# Mutating a minibinder against a ribosomal subunit interface protein

The target is a ribosomal subunit interface protein, or possibly one domain of it, from unclassified Candidatus Peregrinibacteria. Its site spans a sheet of strands and the neighboring helices and loops.

Target sequence: MLVHTHVTNLTAPEKEQFESYLEKKLDRIRVFIEAHYPDKDTVKMDVHIQKHNKHTAFEFEYVLHLPRVHQPLVTSETKHTITEPMDSATEKMEGRLRRHFKKLTRE

Starting minibinder, 69 residues: QEYLKESDEEADKEAKTIAKFFRESFKKDGKFDDEDRSWIRSLLYRAEQRGNYAFAIFLIEELYEIVSQ

Computed backbone of the complex, before any changes:
Amino acid sequence: MLVHTHVTNLTAPEKEQFESYLEKKLDRIRVFIEAHYPDKDTVKMDVHIQKHNKHTAFEFEYVLHLPRVHQPLVTSETKHTITEPMDSATEKMEGRLRRHFKKLTRE
Amino acid sequence: QEYLKESDEEADKEAKTIAKFFRESFKKDGKFDDEDRSWIRSLLYRAEQRGNYAFAIFLIEELYEIVSQ
Repeated sequence: MLVHTHVTNLTAPEKEQFESYLEKKLDRIRVFIEAHYPDKDTVKMDVHIQKHNKHTAFEFEYVLHLPRVHQPLVTSETKHTITEPMDSATEKMEGRLRRHFKKLTRE
Repeated sequence: QEYLKESDEEADKEAKTIAKFFRESFKKDGKFDDEDRSWIRSLLYRAEQRGNYAFAIFLIEELYEIVSQ
């Protein structure tokens, strides 16, 4: 899985926290990708995090491009902390991937 | 492809969650400023580009309720 990370308006300590925590969450998604795609480099993930200072809000988003799927899988969450939206968006992505692959195996 | 997209129930929950940030800010300021409008435009633009019209509509409804209080 090829990953591109887009960071907007984070301080250096916030970016370090984000990048460290992100690898743990990406590993969970990689389990699904590597189980279903022999050439994992055909799967592309764009990861976005943006802080909105006025709102004290961390907006996190996955945009996952699967081979032969026309629309990307998008999950997003916004919370007052860095890690909470990452946890929630990862759980959403895992759920959508489980449903997607479960349907494929029944056909 | 439908399971790959956000359901109407998820869209409503997400819209309400995001609206809480704007409600808290509106309570403090009594108005939406350029930062609020910029974030709202970004949210609606992405929803439109992805065809997530349910989220867009629900967010507009929440924002209307905030300013109409």

All structures and binding outcomes here are computed predictions, not measurements. A script chooses the mutations, and each candidate is built on and compared with the best so far, called the working design. Mutations always refer to the binder.

## Q1K, E6N, D29N and D33S

Problem: What follows from Q1K, E6N, D29N and D33S, which remove three acids and add a lysine?

Solution: Predicted affinity falls sharply. Binder Asp29 and Asp33 form salt bridges with target Lys54; their neutral replacements do not, and binder Ser25 and Asp36 also lose hold of it. Asn6 gains a hydrogen bond to target Arg96, while Lys1 finds no partner. Dismantling the acidic cluster around Lys54 is the likeliest cause.

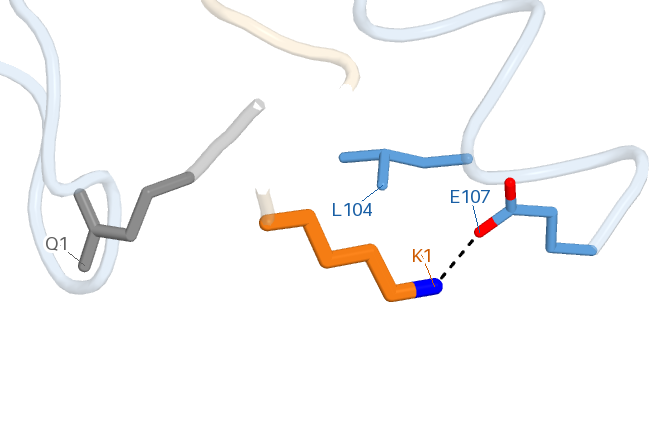
Q1K near target Leu104 and Glu107, with the old binder laid onto the new pose; the old side chain is gray, the new one orange and target residues blue. Here and below, any dashes link polar atoms that lie close in one sampled model; the text counts only contacts that most of the models share.

## E24K and R50Q

Problem: How does the binder fare with E24K in helix 1 and R50Q in helix 2?

Solution: The pair is predicted to be strongly deleterious. Gln50 still rests on target Val74, but trades arginine's salt bridge with target Glu61 for a hydrogen bond. Lys24 loses glutamate's faint contact with target His80. These modest changes do not explain so large a drop.

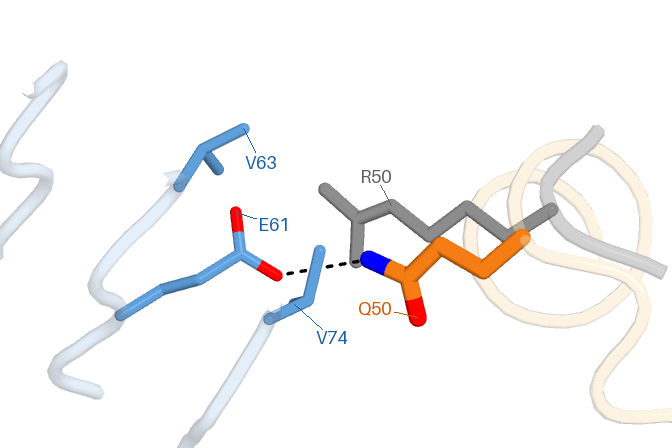
R50Q with target Glu61, Val63 and Val74.

## K5A and L43Q

Problem: What do K5A in the opening loop and L43Q in helix 2 do?

Solution: Predicted affinity falls. Ala5 gives up lysine's light touch on target Arg96, and Gln43 hydrogen-bonds to target Glu59, which leucine only grazes. The new bond may not repay the loss of a hydrophobic side chain, though either mutation could be responsible.

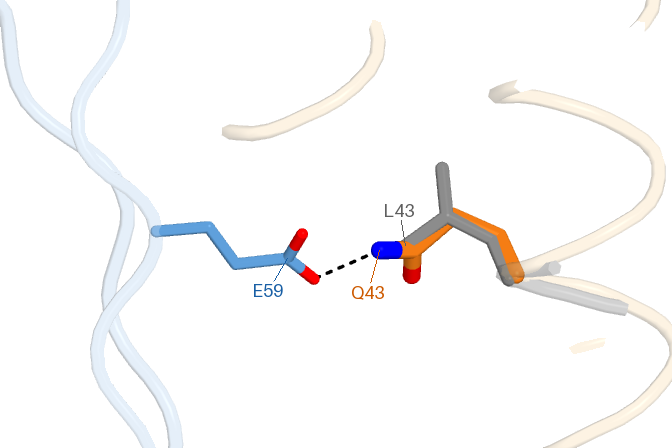
L43Q beside target Glu59.

## I18S, D29Y, W39Q and R50F

Problem: What happens with I18S, D29Y, W39Q and R50F, spread over helices 1 and 2?

Solution: The candidate is predicted to be severely damaging, and no reliable pose emerges. In the working design, Trp39 lies against target His52, His55, Ala57 and Thr78 and hydrogen-bonds to His52 and Glu59. Glutamine probably cannot cover that surface. However, binder Asp29 and Arg50 also lose their charges, and Ile18 its bulk near target Thr78.

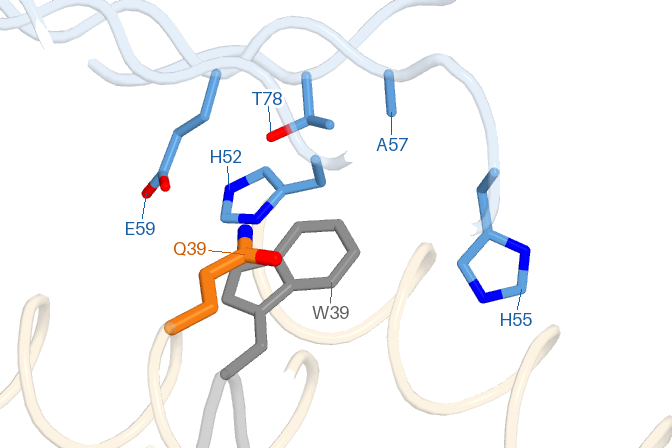
W39Q among target His52, His55, Ala57, Glu59 and Thr78.

## L4E and R50Q

Problem: What is the effect of L4E in the opening loop together with R50Q?

Solution: The combination is predicted to be deleterious. Leu4 nestles against target Leu73 and His100, whereas Glu4 keeps only Leu73. A charge plausibly suits this largely nonpolar spot poorly. Gln50 again reduces the salt bridge with target Glu61 to a hydrogen bond, so the cost may be shared.

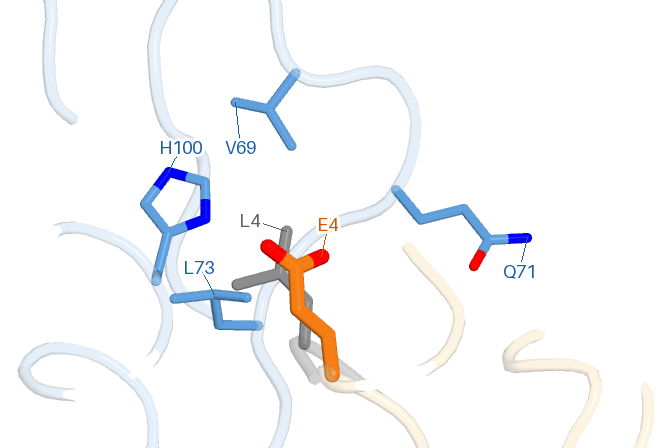
L4E with target Val69, Gln71, Leu73 and His100.

## E2N and K5R

Problem: How do E2N and K5R, both in the opening loop, affect the binder?

Solution: Predicted affinity rises, and this candidate becomes the working design. Position 2 has no lasting contact before or after. Arg5 brushes target Gln71 as well as Arg96, and binder Leu4 now reaches target Val69. A better-seated loop may explain the gain.

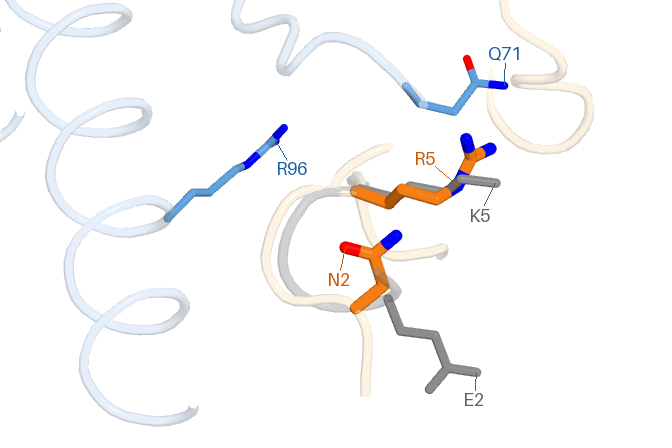
K5R and E2N with target Gln71 and Arg96.

## R5A and F21H

Problem: What comes of R5A in the loop and F21H in helix 1?

Solution: Together they are predicted to be highly damaging. Phe21 spreads across target His55, Ala57, Thr78, Lys79 and His80. His21 keeps His55 and Thr78 and adds a backbone hydrogen bond to His55, but its polar ring may suit the patch less well. Ala5 also loses the touch on target Gln71.

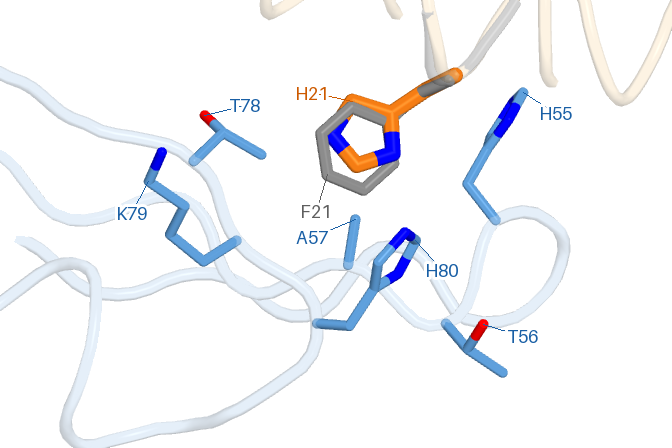
F21H with target His55, Thr56, Ala57, Thr78, Lys79 and His80.

## Y3D, E24A, R46K and R50Y

Problem: How does a candidate carrying Y3D, E24A, R46K and R50Y compare?

Solution: The set is predicted to be neutral, so the working design stands. Asp3 exchanges tyrosine's packing on target Arg99 and His100 for a salt bridge with Lys103. Tyr50 loses the salt bridge to target Glu61 but lies against Glu61, Val63 and Val74. Lys46 preserves arginine's pairing with target Glu59 and Glu61, and Ala24 makes no contact. Gains and losses may cancel.

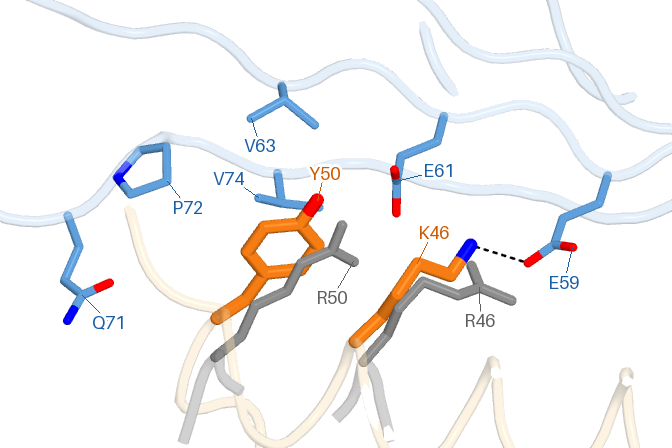
R50Y and R46K with target Glu59, Glu61, Val63, Gln71, Pro72 and Val74.

## F22Y and E35D

Problem: What results from F22Y in helix 1 and E35D in helix 2?

Solution: Predicted affinity drops steeply. Tyr22 touches target His55 just as phenylalanine does, but the shorter Asp35 loses glutamate's contact with target Lys54. Binder Glu14 also swaps its salt bridge with target Lys92 for a hydrogen bond to Ser76. Reach may matter at position 35, although the added hydroxyl could contribute.

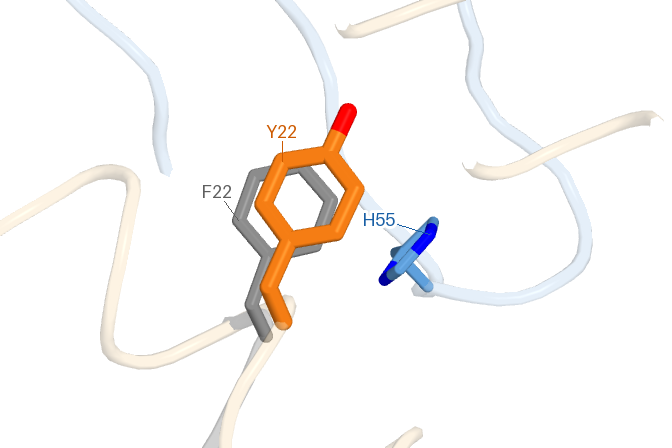
F22Y beside target His55.

## T17E and R46K

Problem: What do T17E in helix 1 and R46K in helix 2 bring?

Solution: The pair is predicted to be beneficial and joins the working design. Lys46 retains the salt bridges with target Glu59 and Glu61. Thr17 skims target Thr78 and Lys79, while Glu17 sits near the like charge of target Glu77. These contacts do not explain the gain, though later models pair Glu17 with Lys79.

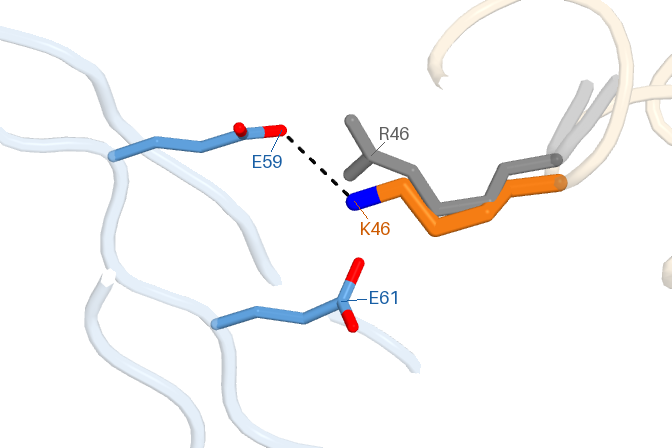
R46K facing target Glu59 and Glu61.

## D12R, S25A, S38A and N52R

Problem: How do D12R, S25A and S38A in the helices, plus N52R in a loop, play out?

Solution: They are predicted to be advantageous and are carried forward. Arg52 hydrogen-bonds to target Ser76, where asparagine makes no contact, and binder Glu14 engages Ser76 too. Ala25 gives up serine's hydrogen bond to target Lys54, binder Lys46 releases target Glu61, and positions 12 and 38 stay off the interface. The Ser76 contacts may help, as may alanine's preference for helices.

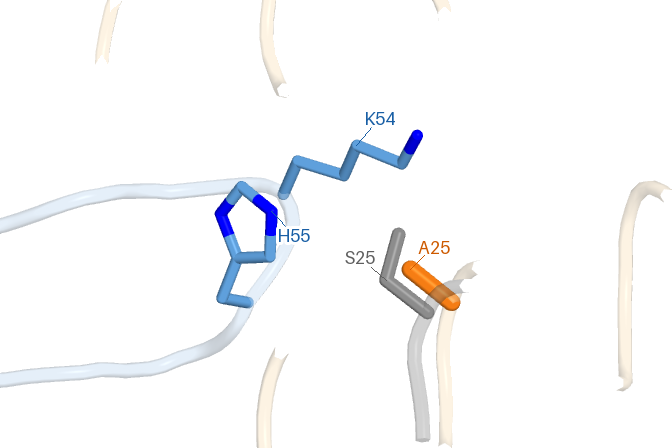
S25A near target Lys54 and His55.

## R5S, E35A, W39K and R52W

Problem: What happens when R5S, E35A, W39K and R52W are combined?

Solution: Predicted affinity plunges, and the complex cannot be modeled with confidence. The mutations remove Trp39's broad ring, Glu35's hydrogen bond to the backbone of target Lys54, Arg52's bond to target Ser76 and Arg5's light contacts. Tryptophan's loss is again a plausible cause, but is not isolated.

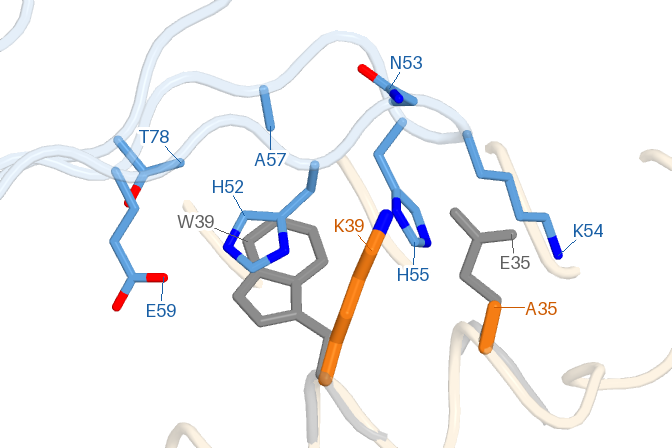
W39K and E35A laid onto the earlier design's pose, with target His52, Asn53, Lys54, His55, Ala57, Glu59 and Thr78.

## Y3W, L4Q, E14S and W39T

Problem: How does the binder respond to Y3W, L4Q, E14S and W39T?

Solution: This candidate is predicted to be strongly deleterious. Thr39 retains only target His52 from tryptophan's footprint. Gln4 bonds to the backbone of target Gln71 but leaves Leu66, Val69 and His100, while Trp3 shifts from target Arg99 and Lys103 toward Val69 and Leu73. Ser14 loses target Ser76 and holds Lys92 by a hydrogen bond instead of a salt bridge. The new polar contacts apparently cannot replace the lost packing.

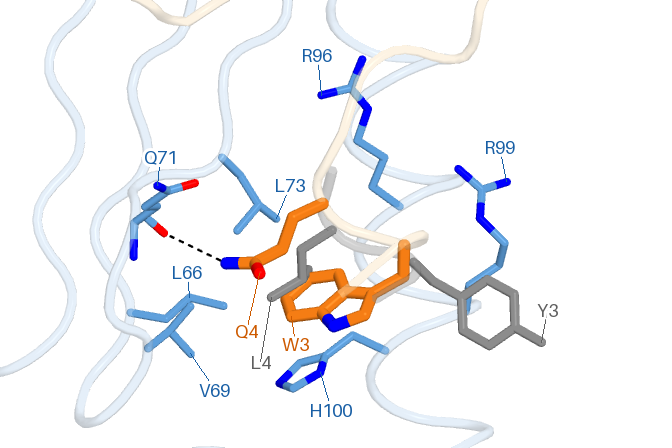
L4Q and Y3W with target Leu66, Val69, Gln71, Leu73, Arg96, Arg99 and His100.

## R5M, F21I, E24H and R50H

Problem: Where do R5M, F21I, E24H and R50H leave the design?

Solution: The mutations are predicted to be tolerated, with no clear gain, and are not kept. Ile21 holds only target His55 and His80, and His50 keeps Val74 without the Glu61 salt bridge. Met5 grazes target Arg96, and His24 makes no contact. Since isoleucine passes here, position 21 may need hydrophobicity more than a ring, and the Glu61 bridge looks dispensable.

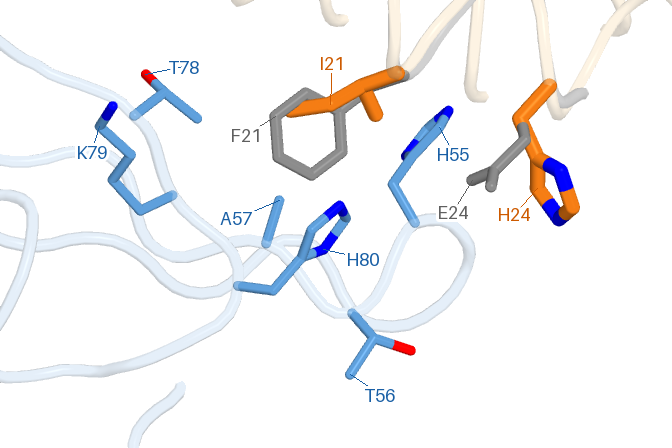
F21I and E24H with target His55, Thr56, Ala57, Thr78, Lys79 and His80.

## E6Y and R50Y

Problem: What is the effect of two tyrosines, E6Y and R50Y?

Solution: Predicted affinity declines. Tyr6 loses glutamate's contact with target Arg96, and binder Leu4 and Glu14 lose their hydrogen bonds to target Arg96 and Ser76. Tyr50 lies on target Val63, Pro72 and Val74, leaving Glu61 to binder Lys46. R50Y appears earlier in a neutral set, so suspicion leans toward E6Y.

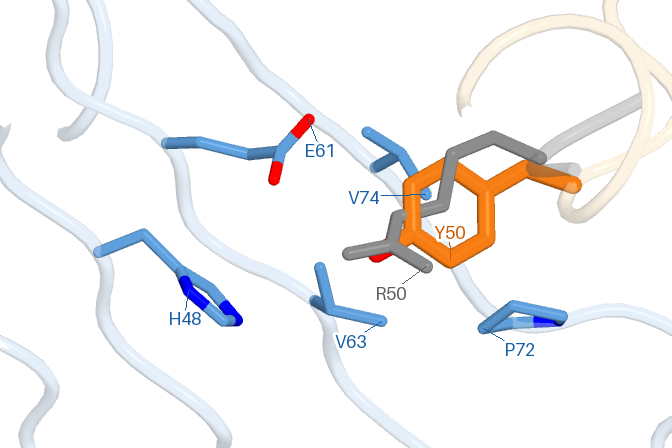
R50Y with target His48, Glu61, Val63, Pro72 and Val74.

## E17N, F21H, D33N and E35R

Problem: What follows from E17N, F21H, D33N and E35R?

Solution: The set is predicted to be very damaging. Asn17 and Asn33 trade salt bridges with target Lys79 and Lys54 for hydrogen bonds to Thr78 and Lys54, respectively. Arg35 loses the backbone bond to Lys54 and brings positive charge beside it. His21 retains only target Ala57 and His80. Weaker charge pairing and a polar residue at 21 probably both contribute.

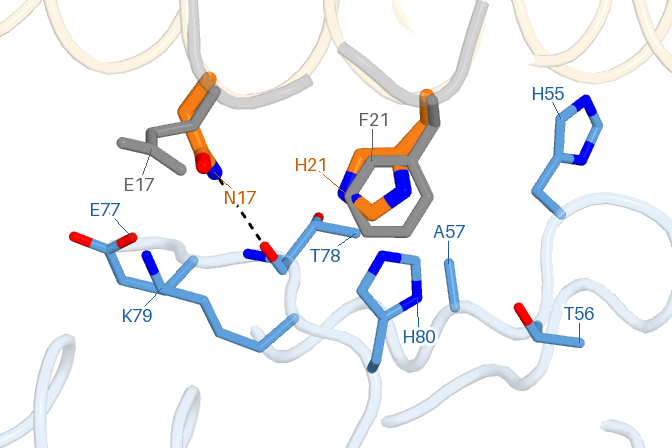
F21H and E17N with target His55, Thr56, Ala57, Glu77, Thr78, Lys79 and His80.

## L4W and I18Y

Problem: What do the larger side chains of L4W and I18Y do?

Solution: Predicted affinity falls a long way. Trp4 touches target Leu73 and Arg96 but loses Leu66, Val69 and His100, suggesting that it fits less well than leucine. Where isoleucine only skims target Thr78, Tyr18 packs against Glu59 and Thr78 and hydrogen-bonds to Ser76 and Thr78. Added contacts evidently do not guarantee a better prediction.

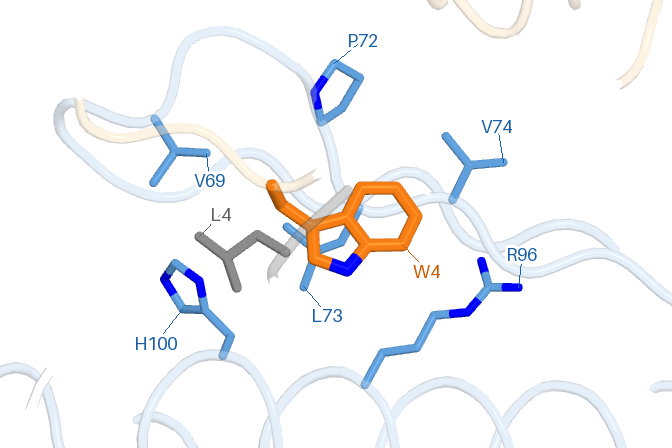
L4W with target Val69, Pro72, Leu73, Val74, Arg96 and His100, the old binder laid onto the new pose.

## The resulting design

The best design carries E2N, K5R, D12R, T17E, S25A, S38A, R46K and N52R. Its predicted binding is far better than the start's, and its interface is modeled confidently.

Final sequence: QNYLRESDEEARKEAKEIAKFFREAFKKDGKFDDEDRAWIRSLLYKAEQRGRYAFAIFLIEELYEIVSQ

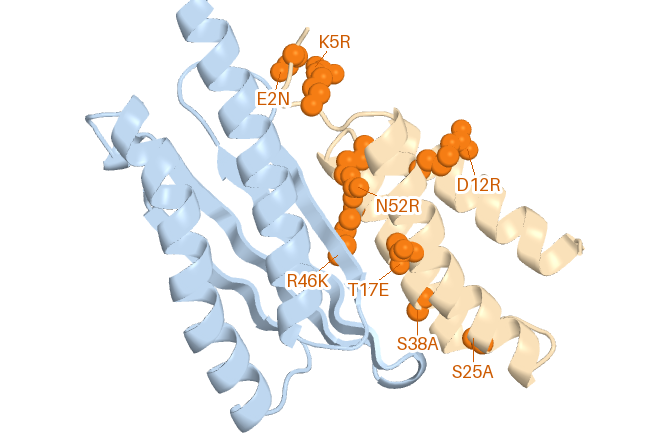
The whole final complex, with the target pale blue, the binder pale orange and side chains that differ from the start as orange spheres.

## What the target wants

Every candidate combines mutations, so single-position lessons are inferences. The predictions favor three hydrophobic anchors on the binder: Trp39 over target His52, His55, Ala57 and Thr78; phenylalanine, or perhaps isoleucine, at 21 against target His55 and His80; and Leu4 among target Leu66, Val69, Leu73 and His100.

They also favor acids around target Lys54, namely binder Asp29, Asp33, Glu35 and Asp36. Binder Glu6 and Glu10 meet target Arg96, Glu14 meets Lys92 and Ser76, and Glu17 meets Lys79. Lysine or arginine at 46 suits target Glu59, and binder Arg52 reaches Ser76. Binder positions 3 and 50 appear more flexible, with tyrosine or histidine at 50 tolerated in some combinations.

The predictions argue against replacing Trp39, putting histidine at 21, making position 4 polar or bulkier, and neutralizing or shortening the acids around target Lys54. Glutamine at 50 and small residues at 5 likewise appear only in candidates predicted to bind more weakly.